User: One phenylalanine stands out at this site: it sits near the target's C-terminal end, just ahead of a short acidic tail, so grease and negative charge lie side by side. The target is the DUF4176 domain-containing protein from Listeria weihenstephanensis, and the binder is an antibody Fv.
Target sequence: MERPEILPIGSVLYLKEGIKKVMIIGKRMMKEKNGIQYYFDYTACLFPEGLMSDEVIFVNEEDIADIIFLGYDDTDSEQINKRIIEWQNESNVKKGSMAIFVDEE
Starting heavy and light chains: VH: QVQLVQSGGEVKKPGASVKVSCKASGYSFTDYSYSWVRQAPGQGLEWMGWIFPLLGMTNYEQKFQGRVTMTTDTSTGTAYMELRSLTSDDTAVYYCARARNLKYITSKGGLLGVWGQGTTVTVSS VL: DIQLTQSPDSLAVSLGERATINCKSSQSLQGLLLDKNDLAWYQQKPGQPPKLLIYWASKRVSGVPDRFSGSGSGTDFTLTISSLQAEDVAVYYCQQYVRSPYTFGGGTKVDIK

Co-folded model of the target and the binder:
């Protein structure tokens, strides 16, 4: 099964250096820093807790270590993904990264 | 310069409410979660809860649930904490603090890297 | 809830000598997302807010003198000041940030002997 370009909501994955599965709950979250608008590919929650836990995590494709499960994907999902790609191609918003937004390690 | 500046000290009667403000400057307000921590005279630190303005999420310590409300005004970069039904046991210095993002940006509000100067709330008997 | 117990409650140490503060948790402080110990150490001087010194049990915040070191894992943690200076007189708190409520230890007062 081919992986879609944008992961479906409900996809379960491990992050780099992560010891906990996370699940994608959102797509294209915007953040601002120093007057510049950025986007992140996904937001995720802890799996299997979901939003019972108090943690929502910002995730980009480069942060993914392993994809465990691809979420439900249908024509509604494809339509939204199409709109996201169009927005990215037409927009001057920059892609964010953890290096831009995290504090010193 | 990264900084949190809190509103001035307050004296309240039992049964009243207090609302403390915490003005952020020198950075993007919504990049972080904010916690409120209090310290009674001569006592240790007590975590009260956090707010993550970007997603509008809050998490309150159980003993304050129902008495505390944490809010933000993103247009001014200000966090607020309101504590209701005050008793003398609520006399304390109240701190706001900005959580630190480490490997990943998260709503998790526990590791507190930047602190406000504190707001003394005195509840007179 | 995760409980943190600090010992001793207070200690007096001669200038230039080693101060050792212990923090014991009721549960493992292994982080939920990352394989790190989610324990922090704070310093608080009279009339001031706490100041973060150490996170992930052993990682110093930039600008914190290297005489401050943290160690430990799981449930047992230590803050060491290798050569106590006059400006180190303060109360020290450990704190877990594994899960809410993000509890603090009771504090350890450090004085000069």
């Amino acid at each position: 099964m081919e992986r879609p370009e944008i992961l479906p909501i409900g996809s379960v994955l491990y992050l780099k250096e992560g010891i906990k599965k996370v699940m994608i709950i959102g797509k294209r979250m915007m953040k601002e820093k120093n007057g510049i608008q950025y986007y992140f590919d996904y937001t995720a929650c802890l799996f299997p807790e979901g939003l019972m836990s108090d943690e929502v995590i910002f995730v980009n494709e480069e942060d993914i270590a392993d994809i465990i499960f691809l979420g439900y994907d249908d024509t509604d999902s494809e339509q939204i993904n199409k709109r996201i790609i169009e927005w990215q191609n037409e927009s001057n918003v920059k892609k964010g990264s953890m290096a831009i937004f995290v504090d010193e390690e | 310069q990264v900084q949190l500046v809190q509103s001035g000290g307050e004296v309240k009667k039992p049964g009243a409410s207090v609302k403390v403000s915490c003005k952020a400057s020198g950075y993007s307000f919504t990049d972080y979660s904010y916690s409120w921590v209090r310290q009674a005279p001569g006592q240790g630190l007590e975590w009260m809860g956090w707010i993550f303005p970007l997603l509008g999420m809050t998490n309150y310590e159980q003993k304050f649930q129902g008495r505390v409300t944490m809010t933000t005004d993103t247009s001014t970069g200000t966090a607020y904490m309101e504590l209701r039904s005050l008793t003398s046991d609520d006399t304390a210095v109240y701190y706001c603090a900005r959580a630190r993002n480490l490997k990943y940006i998260t709503s998790k509000g526990g590791l507190l890297g930047v602190w406000g100067q504190g707001t003394t709330v005195t509840v007179s008997s | 809830d995760i409980q943190l117990t600090q010992s001793p409650d207070s200690l007096a140490v001669s200038l230039g000598e080693r101060a050792t503060i212990n923090c014991k948790s009721s549960q493992s402080l292994q982080g939920l997302l990352l394989d790190k110990n989610d324990l922090a150490w704070y310093q608080q001087k009279p009339g001031q807010p706490p100041k973060l010194l150490i996170y992930w049990a052993s990682k110093r915040v930039s600008g914190v003198p290297d005489r401050f070191s943290g160690s430990g894992s799981g449930t047992d943690f230590t803050l060491t000041i290798s050569s106590l200076q006059a400006e180190d007189v303060a109360v020290y708190y450990c704190q877990q940030y594994v899960r809410s409520p993000y509890t603090f230890g009771g504090g350890t007062k450090v004085d000069i002997k």
What should a binder bring here?

Expert: That phenylalanine is the target's F101. Around it lie apolar F40, F58, M98 and V102, the acids D103 and E105, and basic K31. A second acidic stretch, D54 and E55, runs beside V56 and I57. Heavy-chain CDR-H3 covers much of this, CDR-H1 and CDR-H2 flank it, and light-chain CDR-L1 reaches I19 and L46. Residues are numbered sequentially along each chain. Every structure here, and every gain, loss or null result, is a computed estimate, not a measurement. The starting design is the first current lead.

User: Take CDR-H3 first. What does the mutant with heavy-chain I105K and T106M do?

Expert: Computed binding goes down sharply, so the current lead stays. In the lead, I105 packs against the target's K31, F40, F58, M98 and F101 and pairs backbone to backbone with F58, while T106 rests on I57. In the mutant, K105 forms a salt bridge with E55 instead, and M106 takes over the apolar contacts. A charged lysine probably suits that greasy pocket poorly, though the two mutations can't be separated.

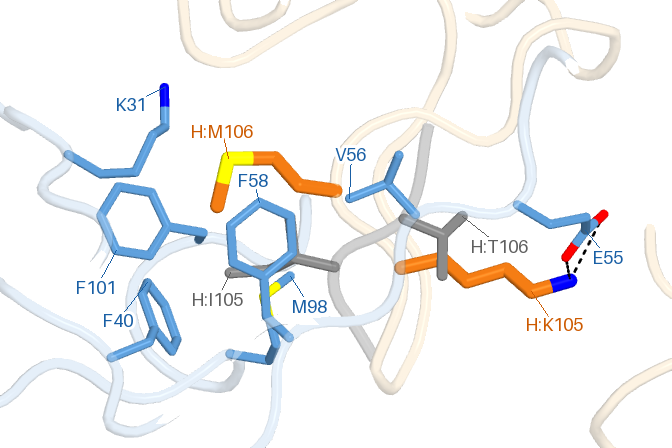
Heavy-chain I105K and T106M, with the target's K31, F40, E55, V56, F58, M98 and F101 (old side chains gray, new ones orange, target residues blue). These views use one predicted model apiece and draw its polar contacts as dashes; only those that persist from model to model count as bonds in the text.

User: Next, heavy-chain N59G in CDR-H2 with light-chain L33F in CDR-L1?

Expert: This mutant scores far below the current lead, which is kept. N59 only grazes the target's D54, and G59 has no lasting contact. L33 packs on I57 and shares a backbone pairing with I19. F33 keeps both and adds V22, L46 and E55. On paper the light chain gains contact, and the one loss elsewhere is heavy-chain W50's packing on D54. The contacts don't account for so large a drop.

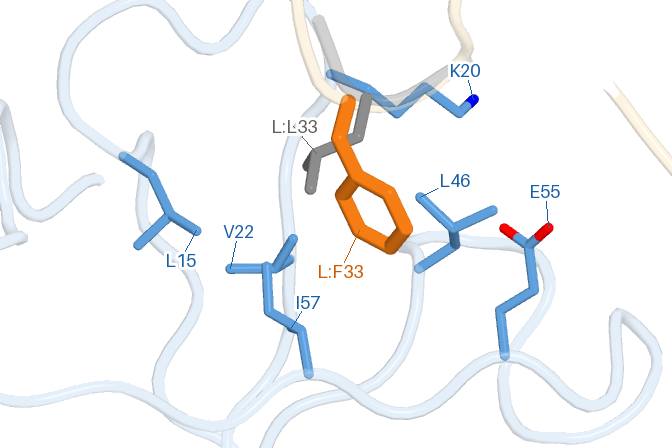
Light-chain L33F, with the target's L15, K20, V22, L46, E55 and I57.

User: What about heavy-chain T106I together with light-chain G31L?

Expert: A large predicted loss; the current lead is unchanged. T106 packs on the target's I57, and G31 lightly touches I19. With both mutations, the model no longer settles on a reliable placement, so there are no new contacts to read. Isoleucine might be expected to like I57, but the predictions offer no support for that, and they don't show which mutation does the harm.

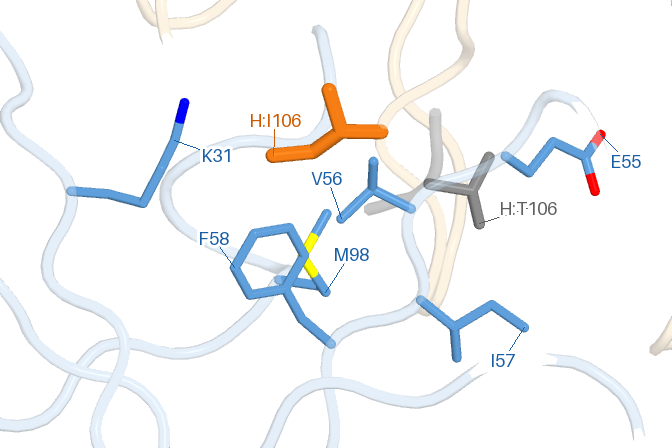
Heavy-chain T106I, with the target's K31, E55, V56, I57, F58 and M98.

User: And heavy-chain L55F in CDR-H2 with light-chain L34F in CDR-L1?

Expert: The modelled interface deteriorates, clearly but less drastically, and the current lead holds. F55 keeps L55's packing on the target's M29 and V56 and adds F58. F34 keeps L34's contact with E17 and adds G18. Yet heavy-chain F52 lets go of F58, I105 loses M98, and Y104 loses its side-chain hydrogen bond to the backbone of K16. The larger rings may gain their contacts at their neighbours' expense.

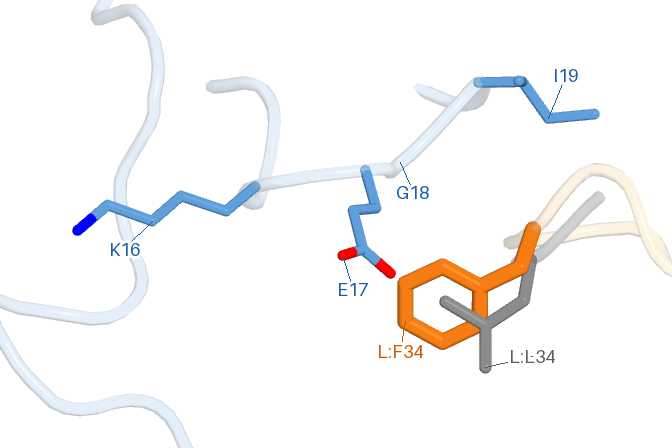
Light-chain L34F, with the target's K16, E17, G18 and I19.

User: Now heavy-chain F52K in CDR-H2, paired with light-chain S100K in CDR-L3?

Expert: That pair is expected to hurt, by a plain margin, so the current lead remains. F52 packs on the target's F58. K52 turns to D54 instead, with a salt bridge and a hydrogen bond to its backbone. S100 grazes D54, while K100 finds no stable partner. Meanwhile heavy-chain D31 gives up its salt bridge with K31 and its packing on F101. One new charge pair seems not to repay the loss of another plus apolar contact.

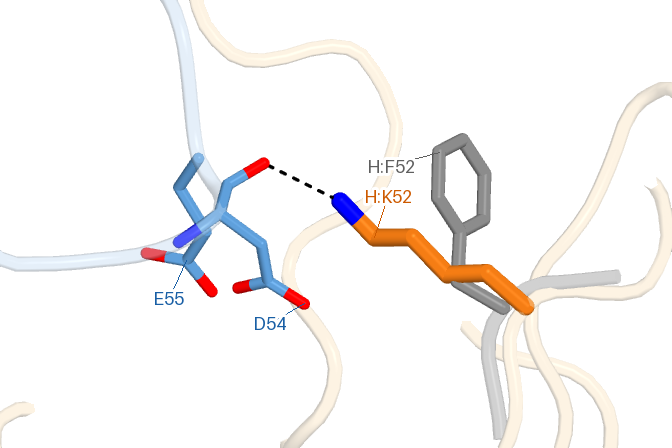
Heavy-chain F52K, with the target's D54 and E55.

User: Heavy-chain K108Y, late in CDR-H3, with light-chain G31Y?

Expert: Computed binding falls a long way, and the current lead stays put. K108 lies along the target's E55, and G31 brushes I19. The mutant has no dependable modelled pose, so its contacts are unknown. Tyrosine does give up a positive charge beside an acid, which may contribute, but G31Y changes at the same time.

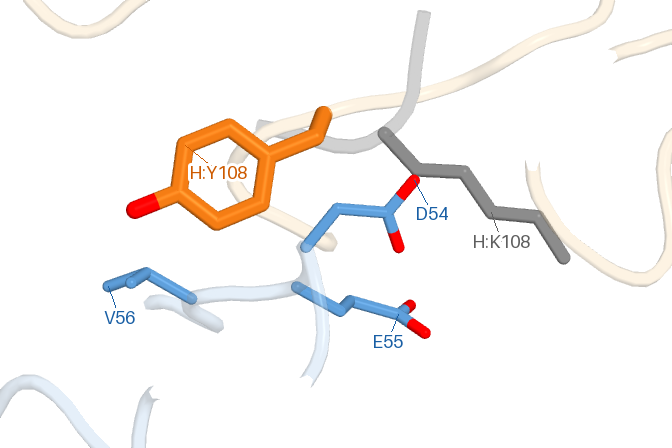
Heavy-chain K108Y, with the target's D54, E55 and V56.

User: Light-chain D35N in CDR-L1 and S62G in CDR-L2?

Expert: Essentially no change is predicted, and the current lead is retained. D35 packs on the target's I19, and N35 does the same. S62 has no stable contact, and G62 at most skims E105. I19 is apolar, so losing a charge beside it plausibly matters little.

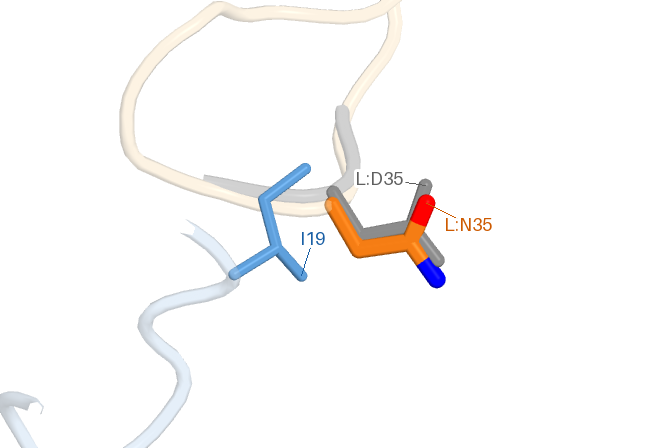
Light-chain D35N, with the target's I19.

User: Back in CDR-H3, heavy-chain R100K and Y104D?

Expert: The mutant ranks far below the current lead, which carries on. R100 packs on the target's D103, and its side chain hydrogen-bonds to the backbone of E104. Y104 packs on L15, I57, D63 and M98, with a side-chain hydrogen bond to the backbone of K16. The mutant loses any trustworthy placement. Aspartate is small and negatively charged, so it likely can't replace tyrosine's broad apolar contact, though R100K may share the blame.

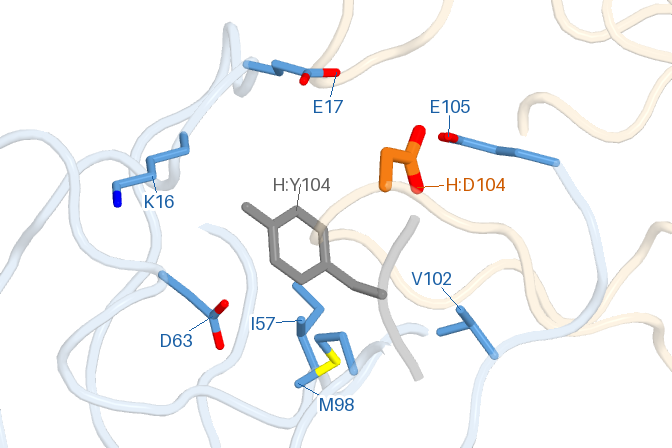
Heavy-chain Y104D, with the target's K16, E17, I57, D63, M98, V102 and E105.

User: Heavy-chain L54F in CDR-H2, with light-chain S100K in CDR-L3?

Expert: The modelled interface improves, and this mutant becomes the current lead. L54 packs on the target's K31 and F58; F54 keeps both and adds M29. K100, like S100, only skims D54. Heavy-chain K103 now packs on E17, while F52 loses F58, L55 loses M29 and M57 loses V56. A larger aromatic side chain plausibly suits this apolar patch, but S100K comes along too, so the gain belongs to the pair.

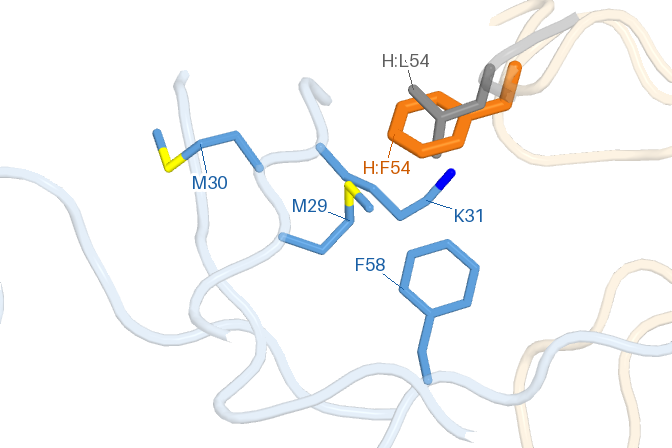
Heavy-chain L54F, with the target's M29, M30, K31 and F58.

User: From that new lead, heavy-chain R98W and L102R in CDR-H3?

Expert: A steep predicted loss, so the lead with F54 and K100 stays. R98 makes a salt bridge with the target's D103; W98 makes no lasting contact. L102 just reaches M98, and R102 only brushes V102 and E105. Heavy-chain D31 also loses its packing on F101. Tryptophan has no charge to offer D103, which probably hurts, and the arginine at 102 doesn't form a replacement salt bridge.

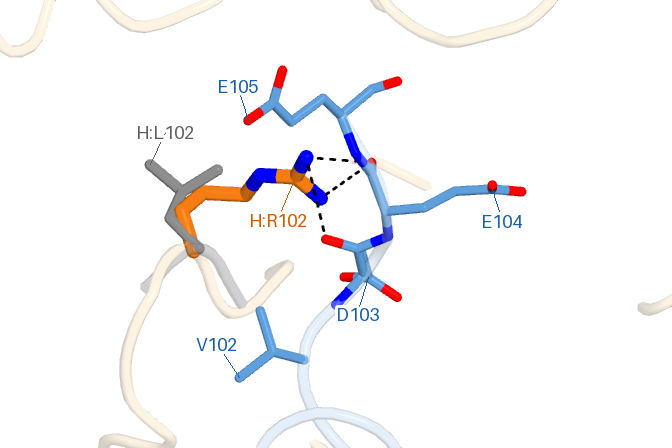
Heavy-chain L102R, with the target's V102, D103, E104 and E105.

User: Heavy-chain N101R and Y104E?

Expert: This one is expected to hurt badly; the current lead is kept. N101 uses its backbone to hydrogen-bond to the target's D103. Y104 packs on L15, I57 and D63, and its side chain hydrogen-bonds to the backbone of K16. The model finds no pose it can stand behind for the mutant. Glutamate, like the aspartate tried earlier at 104, is charged where the tyrosine meets apolar residues, but N101R clouds the reading.

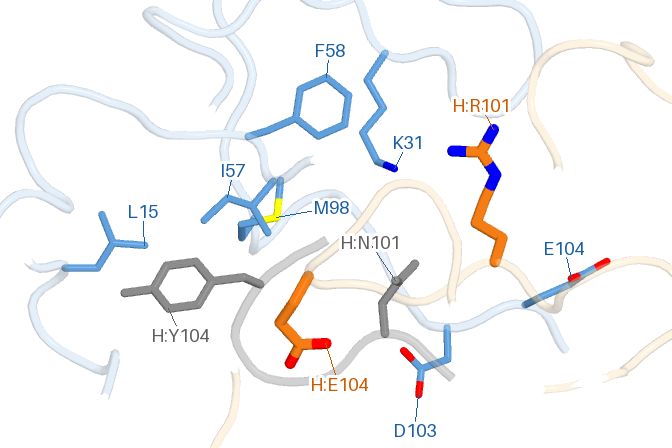
Heavy-chain Y104E and N101R, with the target's L15, K31, I57, F58, M98, D103 and E104.

User: Then heavy-chain N101Q, with light-chain D35G?

Expert: Computed binding goes up, and the current lead now carries Q101 and G35 as well. Q101 trades N101's backbone hydrogen bond to the target's D103 for packing on V102. G35 merely touches I19, and light-chain Q30 loses its contact there. In return, heavy-chain R98 gains a salt bridge with E105, R100 packs on E105, and I105 reaches V102. Glutamine's extra length may help it meet V102. Whether N101Q or D35G drives the gain is unresolved.

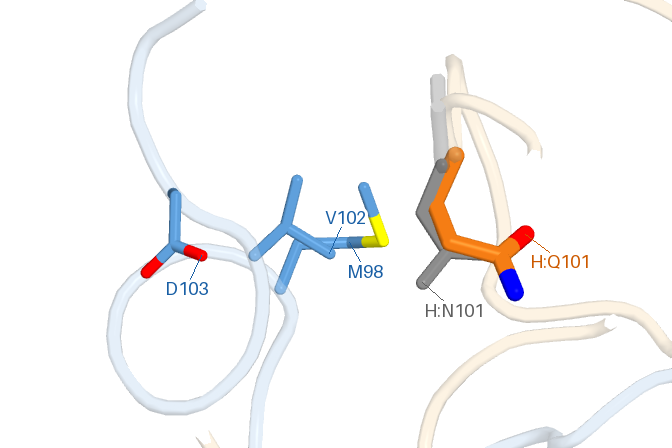
Heavy-chain N101Q, with the target's M98, V102 and D103.

User: Heavy-chain K108F and light-chain L33Y?

Expert: It scores far below the current lead, which is unchanged. K108 packs on the target's E55. L33 packs on I57 and pairs through its backbone with I19. No convincing pose emerges for the mutant. Phenylalanine, like the tyrosine tried before it, removes the positive charge near E55, a possible cause, but the change at light-chain 33 can't be ruled out.

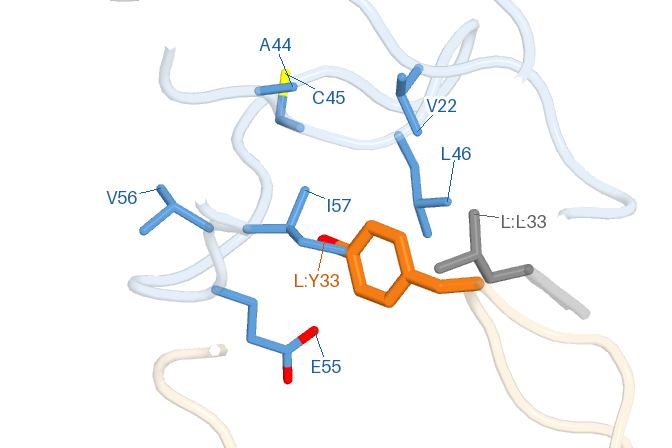
Light-chain L33Y, with the target's V22, A44, C45, L46, E55, V56 and I57.

User: And light-chain L32S with G35S, both in CDR-L1?

Expert: A large predicted drop; the current lead stands. L32 packs on the target's L46, whereas S32 hydrogen-bonds to E55 instead. S35 packs on I19, which G35 only touches. On the heavy chain, R98 loses its salt bridge with E105 and K103 its packing on E17. Small, polar serine is probably a poor match for L46, though G35S changes too.

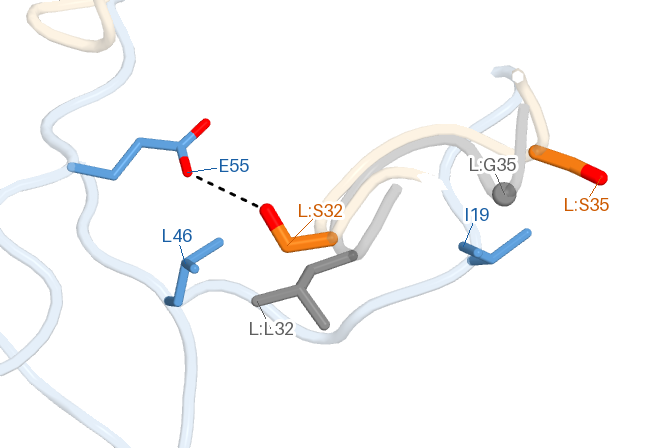
Light-chain L32S and G35S, with the target's I19, L46 and E55.

User: So which design comes out on top, and what does this target want?

Expert: The best design is the last lead: the start plus heavy-chain L54F and N101Q and light-chain D35G and S100K. Its predicted gain over the start is large.
Final heavy and light chains: VH: QVQLVQSGGEVKKPGASVKVSCKASGYSFTDYSYSWVRQAPGQGLEWMGWIFPFLGMTNYEQKFQGRVTMTTDTSTGTAYMELRSLTSDDTAVYYCARARQLKYITSKGGLLGVWGQGTTVTVSS VL: DIQLTQSPDSLAVSLGERATINCKSSQSLQGLLLGKNDLAWYQQKPGQPPKLLIYWASKRVSGVPDRFSGSGSGTDFTLTISSLQAEDVAVYYCQQYVRKPYTFGGGTKVDIK

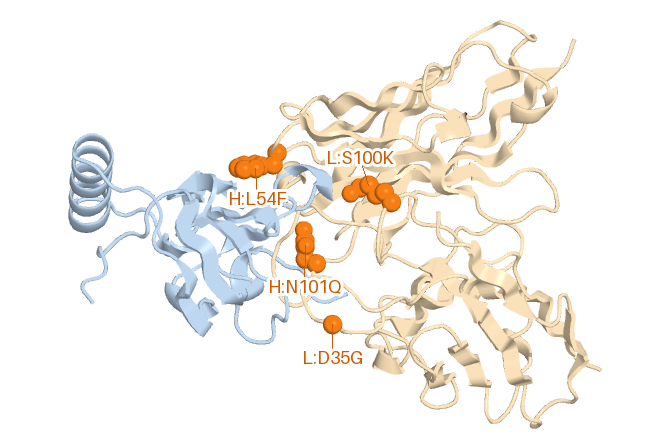
The whole final complex, with the target pale blue, the binder pale orange, and the side chains that differ from the start as orange spheres.

User: What should I carry over to a new binder?

Expert: The predictions favor a greasy core ringed by positive charge. On the heavy chain, Y104 and I105 carry the centre. Position 104 wants a large aromatic that also reaches the backbone of the target's K16; both acids tried there fail, each with a partner mutation. Position 105 wants an apolar side chain for F40, F58 and M98, and lysine fares badly. At 54, phenylalanine looks favorable against M29, K31 and F58.

Around that core, basic side chains face acids: R98 meets D103 and E105, R100 meets E105, K103 meets E17, and K108 lies on E55. Replacing R98 or K108 with an aromatic goes with large losses, always alongside another mutation. D31 is the useful exception, an acid matched to the target's K31.

On the light chain, keep leucine at 32 and 33, facing L46 and I57. Aromatics at 33 fail in both pairs that include them. Position 35 looks more forgiving, since asparagine changes nothing and glycine sits in the best design. S100K remains ambiguous, appearing in one worse pair and one better one.

Above all, avoid acids at heavy-chain 104, and don't judge by contacts alone: light-chain L33F adds several, and its mutant is still predicted to be much worse.